# Shaping a minibinder for a Caudoviricetes helix-turn-helix protein

The target, a helix-turn-helix DNA binding domain protein from Caudoviricetes: METTWTDDTPDNSTIGRTPAQIEALIDELKANPGKWAVYSEHVSRGAARQRVHSLKSSPSYADYPLIWRTKRTEPGNVHAPVQVLVCWAAE

The starting design, a 92-residue minibinder: QSIEEAIDEFLRQVREIIRAFGSASERRLRLVRRIVDGYRRGASAEELVRIRDEEVEREEAEGAEGPSARADFMILNLIDALLVRISDAANQ

Modelled complex:
Amino acid sequence: METTWTDDTPDNSTIGRTPAQIEALIDELKANPGKWAVYSEHVSRGAARQRVHSLKSSPSYADYPLIWRTKRTEPGNVHAPVQVLVCWAAE
Amino acid sequence: QSIEEAIDEFLRQVREIIRAFGSASERRLRLVRRIVDGYRRGASAEELVRIRDEEVEREEAEGAEGPSARADFMILNLIDALLVRISDAANQ
Repeated sequence: METTWTDDTPDNSTIGRTPAQIEALIDELKANPGKWAVYSEHVSRGAARQRVHSLKSSPSYADYPLIWRTKRTEPGNVHAPVQVLVCWAAE
Repeated sequence: QSIEEAIDEFLRQVREIIRAFGSASERRLRLVRRIVDGYRRGASAEELVRIRDEEVEREEAEGAEGPSARADFMILNLIDALLVRISDAANQ
């Protein structure tokens, strides 16, 4: 699975990733420190932030130097989806 | 229900959350005030959504999480609901 970068909005499932998908994502993030990937999309800012909270503590991700953010896809539009973004912290 | 009535109910719900969880962060309470005051000064629904999103994005960049995270999260959901009501009313 290729990591989708933030210049477009991919349709990623909100269902959790398989171990192979996680490994591939981690490999791509580590190879591109400081670059933001779209992890998932959510119907609201609240839903996106709840997802980030659980991802930060997930055993699948907790040991990596990941930074998580949320971003509304259309500024000012309350109905626009909100993305969860992830990157490998720049060293 | 008028938007002013929705604001009154929203504020009651915020107080109930604070009572139930003991506190909410000063940043979250300031955001509540900014949204309500902004509406009353005539800010557009679009501007109010931007105010909310920019504050949350700044919080994320600063990395601050405190002991009131659950109350803060619930209040954020209430703000979203109020903004939907404001946005929908503006489109009528």

The site on the target spans a helix (R45, G46, A47, R49, Q50, H53, K56), a strand (R69 to R72) and loop residues (S44, G76 to H79). The binder faces it mainly with helices 3 and 4. Every structure and binding effect described here comes from computation, and none has been measured.

Each trial mutates the binder and is compared with the parent sequence, the best design up to that point.

## Helix 3 opposite target R45

Trial 1. What do R52->W and E57->H, both in helix 3, do to binding?

Prediction: The pair is predicted to improve binding. Binder R52 holds a positive charge close to target R45 and R72, whereas the neutral tryptophan lies against R45 without that repulsion. Binder H57 gives up the glutamate's salt bridge to target R45, so relief of repulsion is the likelier source of the gain. Both mutations are carried forward.

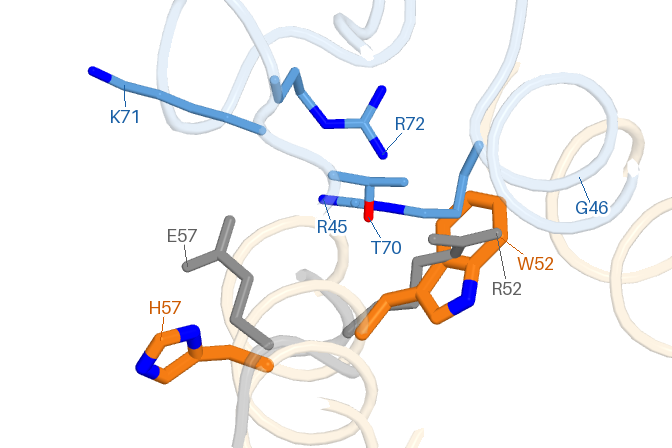
R52->W and E57->H near target R45, T70 and R72, with old side chains in gray, new ones in orange and target residues in blue. Here and below, any dashes link polar atoms that lie close in one sampled model; the text follows the consensus of the predictions, so the two can differ.

Trial 2. How does the binder fare with W52->M and H57->E at the same positions?

Prediction: This variant outperforms its parent in silico. Binder E57 recovers its salt bridge with target R45, while M52 only grazes target R45 and R72. Elsewhere, binder D53 and L76 settle against target R45. Position 52 may need no close packing once its positive charge is gone. Both mutations enter the parent sequence.

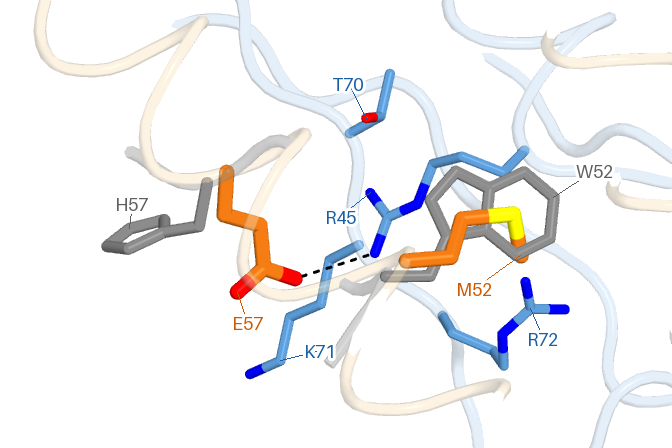
W52->M and H57->E beside target R45, T70, K71 and R72.

## The rim of the site and the binder's loop

Trial 3. What follows from R50->H in helix 3 and N77->D in helix 4?

Prediction: Binding is expected to stay about the same. Binder H50 rests on target P75 and G76, where the arginine only brushes G76. Binder D77 stays against target G46 but lacks the asparagine's hydrogen bond to the backbone of target A47, as befits a carboxylate with no hydrogen to donate. The effects may be small or may cancel. Neither mutation is kept.

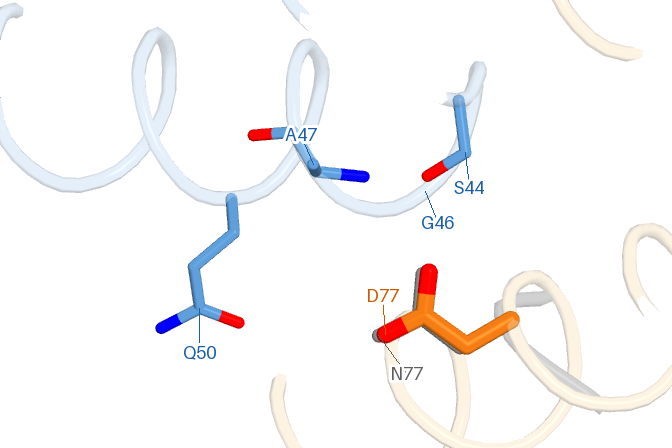
N77->D with target S44, G46, A47 and Q50.

Trial 4. What is the effect of E60->P in helix 3 with E65->A in the following loop?

Prediction: These mutations are predicted to impair binding. Binder E60 forms a salt bridge with target R49 and hydrogen bonds to target T70, including its backbone. Proline, which also tends to disrupt helices, keeps only a faint contact with R49. Binder A65 loses the glutamate's salt bridges to target R49 and K56 and its hydrogen bond to target H53. Either loss could matter, and the parent stays.

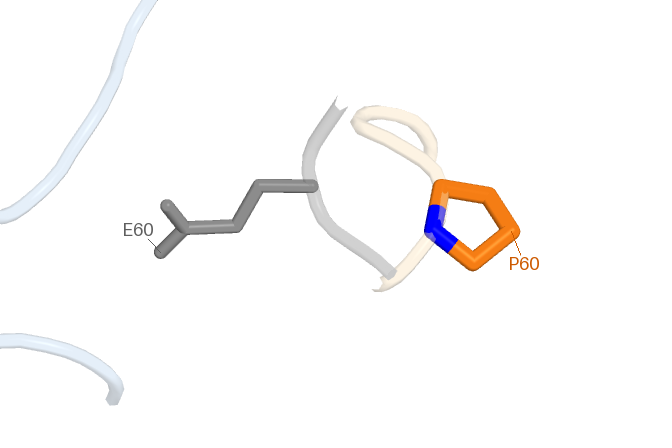
E60->P, with the old binder laid onto the new pose and no target residue near enough to draw.

Trial 5. How do E46->Q and E60->Q, both in helix 3, compare with the parent sequence?

Prediction: The variant is expected to be a far weaker binder. Binder Q46 lies on target G76 just as the glutamate does. Binder Q60 preserves the hydrogen bonds to target T70 but, being neutral, cannot form a salt bridge with target R49. This points to the charge at position 60, although the pair also makes the binder less negative overall against a positive site. Both are discarded.

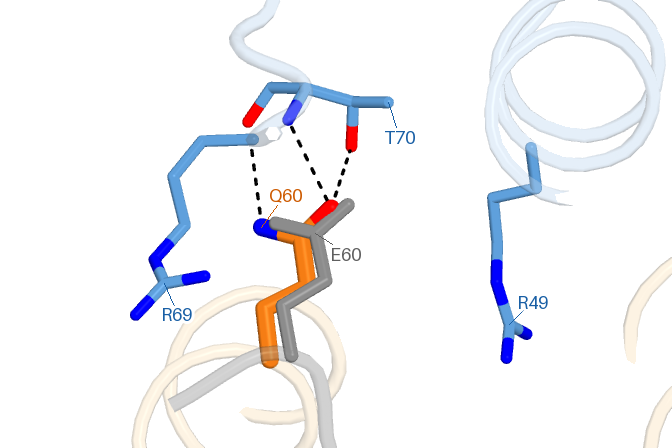
E60->Q facing target R49, R69 and T70.

Trial 6. What happens when helix 4 takes A69->L and F73->N?

Prediction: The design performs on a par with its parent in silico. Binder L69 reaches target H53, which the alanine hardly meets. Binder N73 retains the phenylalanine's contact with target R49 but not those with Q50 and H53. The leucine may partly replace the ring's packing. The parent is unchanged.

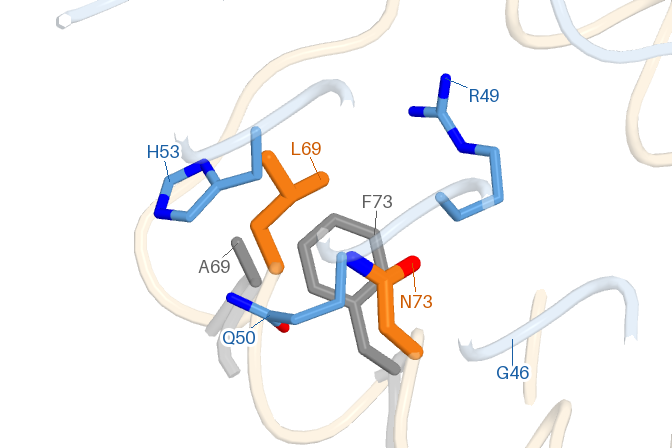
F73->N and A69->L along target G46, R49, Q50 and H53.

Trial 7. What comes of E65->K in the loop and S87->V in helix 4?

Prediction: Little change in binding is predicted. Binder K65 makes no lasting contact, forfeiting the glutamate's links to target R49, H53 and K56. Binder V87 sits against target V78, which the serine only skims. Unless that nonpolar contact hides a loss, E65 matters less than its contacts suggest, which makes position 60 the stronger suspect in trial 4. Neither mutation is adopted.

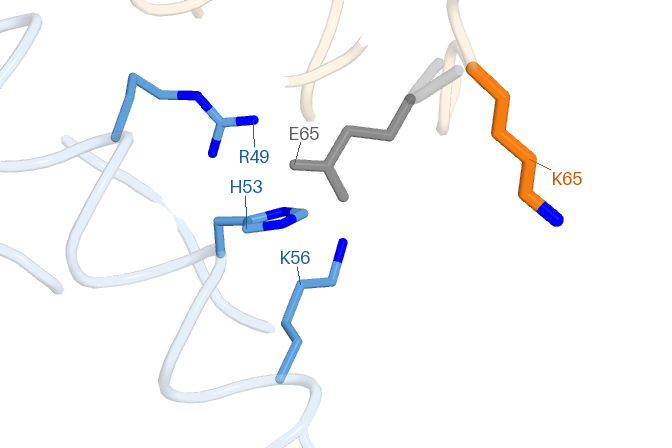
E65->K near target R49, H53 and K56.

Trial 8. How does binding respond to D53->Q in helix 3 and E65->W in the loop?

Prediction: The variant underperforms in silico by a wide margin. Binder D53 forms salt bridges with target R45 and R72, while the neutral glutamine makes only glancing contacts. The bridge from binder E57 to target R45 also disappears. Binder W65 trades polar links for packing against target R49, V52 and K56. Since trial 7 tolerates the loss of E65, losing D53 is the more plausible cause, though the tryptophan's bulk could contribute. The parent stays.

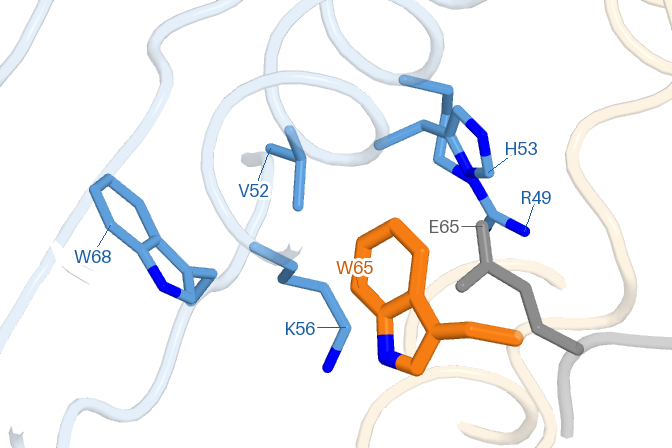
E65->W among target R49, V52, H53, K56 and W68.

Trial 9. What results from E57->N in helix 3 and E65->D in the loop?

Prediction: The variant is expected to bind about as well as the parent. Binder N57 replaces a salt bridge to target R45 with a hydrogen bond, and binder E60 picks up a bridge to that arginine. The shorter binder D65 still engages target R49 and H53 but no longer K56. Neighbouring acids seem able to cover for position 57. Neither mutation is retained.

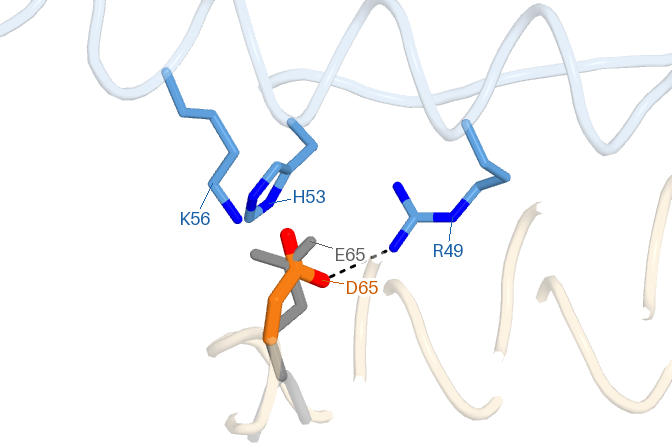
E65->D with target R49, H53 and K56.

## Along the face of helix 3

Trial 10. Where do M52->F and D53->Q leave the design?

Prediction: They are predicted to impair binding severely. Binder F52 and Q53 both lie against target R45, but the aspartate's salt bridges to target R45 and R72 are gone, as is the bridge from binder E57. An aromatic residue at position 52 is part of the gain in trial 1, and D53->Q now recurs in a large loss, so the missing acid is the likely cause. The pair is dropped.

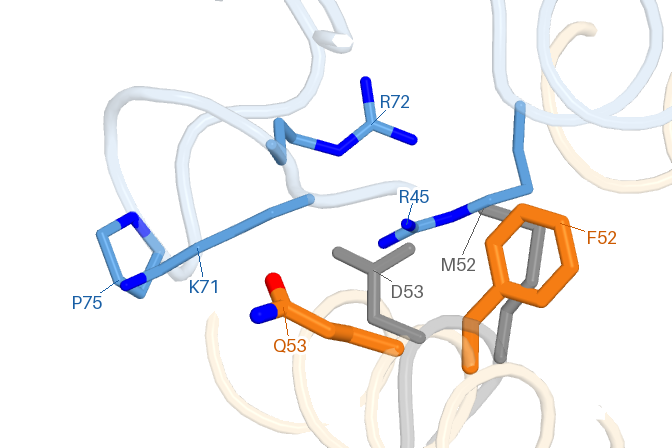
D53->Q and M52->F beside target R45, K71, R72 and P75.

Trial 11. What do E46->D and E60->Y bring?

Prediction: A much weaker binder is expected. Binder D46 keeps both the charge and the contact with target G76. Binder Y60 leans on target R49 and V52 but has neither the salt bridge to R49 nor the hydrogen bonds to target T70. Binder E59 and E57 take up such links, evidently without making up the difference. With position 46 so little altered, the loss of E60 probably dominates. The parent stands.

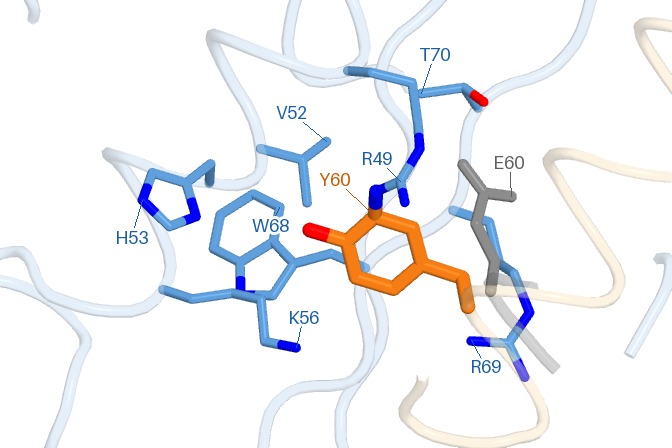
E60->Y near target R49, V52, K56, R69 and T70.

Trial 12. How does the interface take V49->I and V56->F?

Prediction: The variant roughly matches its parent in silico. Binder I49 covers target R72, G76 and V78, as the valine does. Binder F56 likewise stays against target R45 and R49, whose long side chains offer nonpolar surface. Both positions appear to have room for more bulk, with no evident reward. The valines remain.

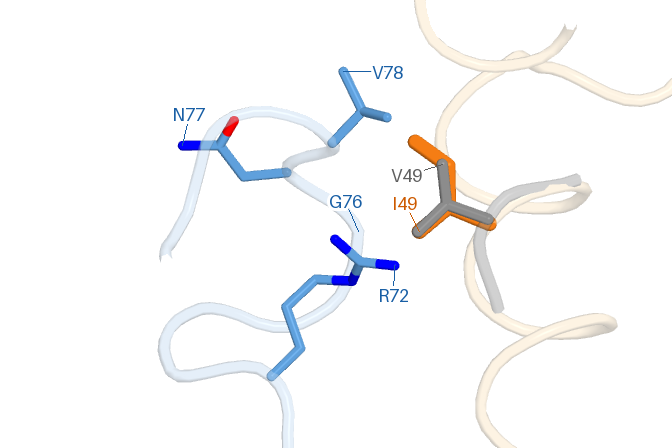
V49->I against target R72, G76, N77 and V78.

Trial 13. What is the outcome of D53->F together with E60->Q?

Prediction: The variant underperforms heavily in silico. No reliable bound arrangement emerges, so the new contacts cannot be described. The mutations remove the acid that pairs with target R45 and R72 and the acid that pairs with target R49. This fits the earlier losses at both positions, and neither mutation is kept.

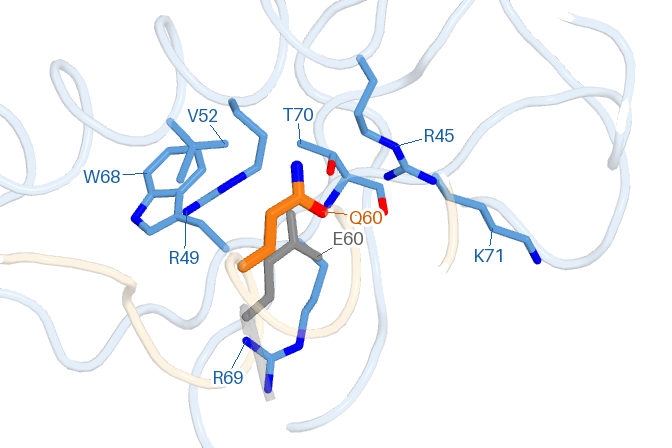
E60->Q, with the variant laid onto the earlier design's pose, near target R45, R49, R69 and T70.

## Helix 4 and neighbouring position 56

Trial 14. What do V56->W in helix 3 and V84->W in helix 4 do?

Prediction: Binding is predicted to be greatly impaired. Binder W56 keeps the valine's contacts with target R45 and R49 and adds a hydrogen bond to target T70. Binder W84 still meets target V78 and H79. These contacts do not explain the drop, but binder E60 loses its salt bridge to target R49, so one or both large rings may disturb the fit. The parent is retained.

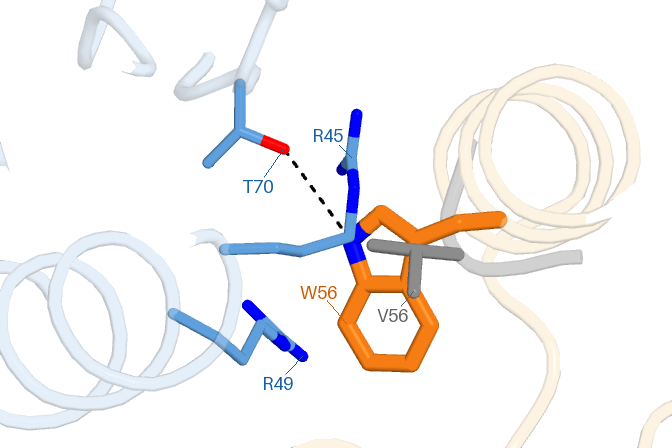
V56->W beside target R45, R49 and T70.

Trial 15. How do L76->K and S87->H in helix 4 affect the design?

Prediction: The result is expected to be a far weaker binder. Binder L76 nestles against target R45, G46 and R49, whereas the lysine touches only R49 and brings a positive charge close to it. Binder H87 gains contact with target V78, much as valine does in trial 7. Repulsion and lost packing at position 76 are the likelier explanation. Both mutations are set aside.

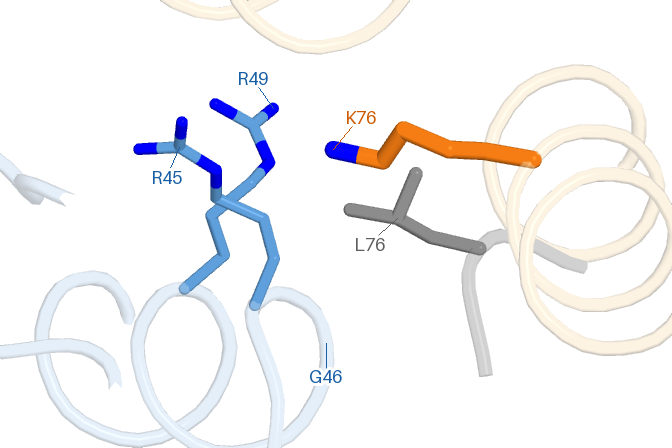
L76->K near target R45, G46 and R49.

Trial 16. What about F73->Y with L76->S, also in helix 4?

Prediction: This pair is predicted to impair binding. Binder Y73 holds on to target R49 and H53 but loses Q50. The small, polar binder S76 has no stable contact in place of the leucine's packing. Position 73 accepts a bigger change in trial 6, so the leucine is probably the more important loss. The parent stays.

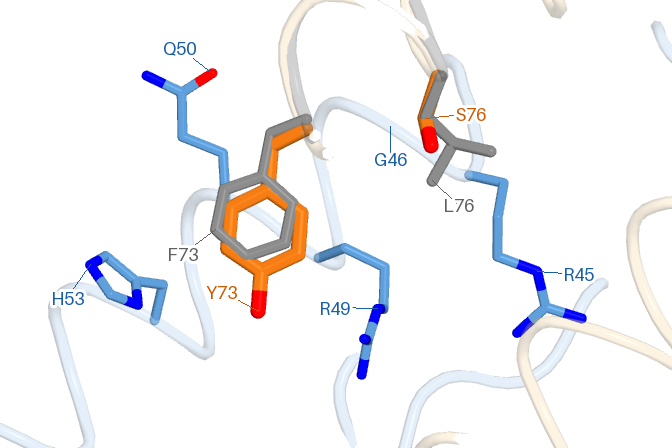
F73->Y and L76->S along target R45, G46, R49, Q50 and H53.

Trial 17. What follows from V56->Y in helix 3 and N77->W in helix 4?

Prediction: No clear change in binding is expected. Binder Y56 lies against target R45 and R49, like the valine. Binder W77 gives up the asparagine's contacts with target G46 and A47 and finds no firm replacement. As in trial 3, the hydrogen bond from position 77 seems dispensable. Neither mutation is carried forward.

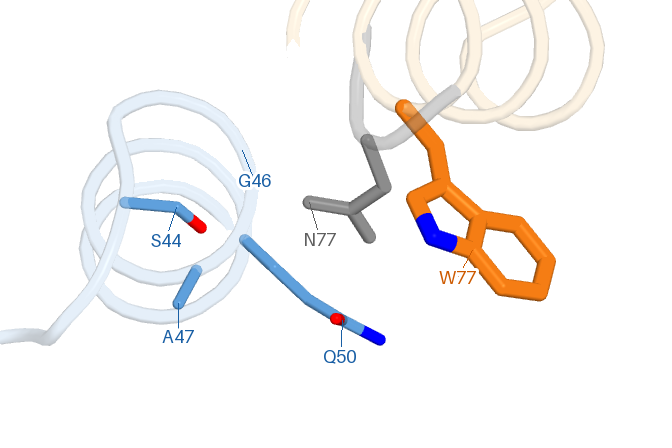
N77->W near target S44, G46, A47 and Q50.

## The interface as a whole

The best design overall is the one from trial 2: QSIEEAIDEFLRQVREIIRAFGSASERRLRLVRRIVDGYRRGASAEELVRIMDEEVEREEAEGAEGPSARADFMILNLIDALLVRISDAANQ

It is expected to be a far stronger binder than the starting design, and its interface is modelled with confidence. Because position 57 returns to glutamate, the whole predicted gain traces to R52->M.

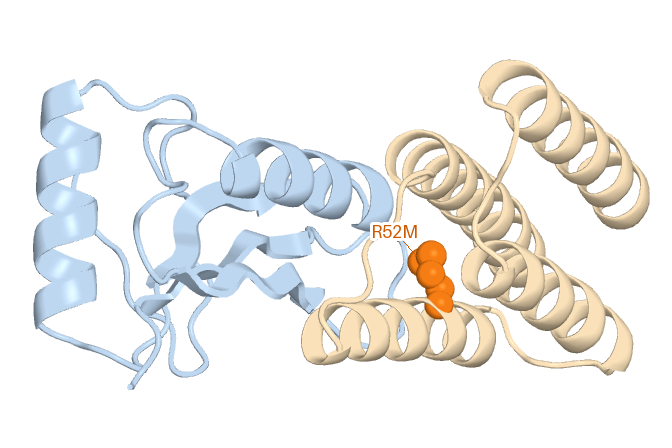
The final complex, with the target in pale blue, the binder in pale orange and the side chain that differs from the start as orange spheres.

Against this arginine-rich site, the predictions favor acids at binder positions 53 and 60: aspartate for target R45 and R72, and glutamate for target R49 and T70. Every trial replacing either does worse, though always alongside a second mutation. They also favor an uncharged residue such as methionine at binder position 52 and nonpolar leucine at 76.

Binder positions 49 and 56 appear to accept somewhat larger side chains that preserve their packing, and positions 57, 65, 73 and 77 seem more forgiving than their contacts imply. Binder D80, which engages target S44, R45, G46 and R72, and D88, which hydrogen-bonds to target H79, remain untested. The predictions argue against positive charge close to the target's arginines, against neutralizing binder D53 or E60, against a small polar residue at 76, and against tryptophans at 56 and 84 together.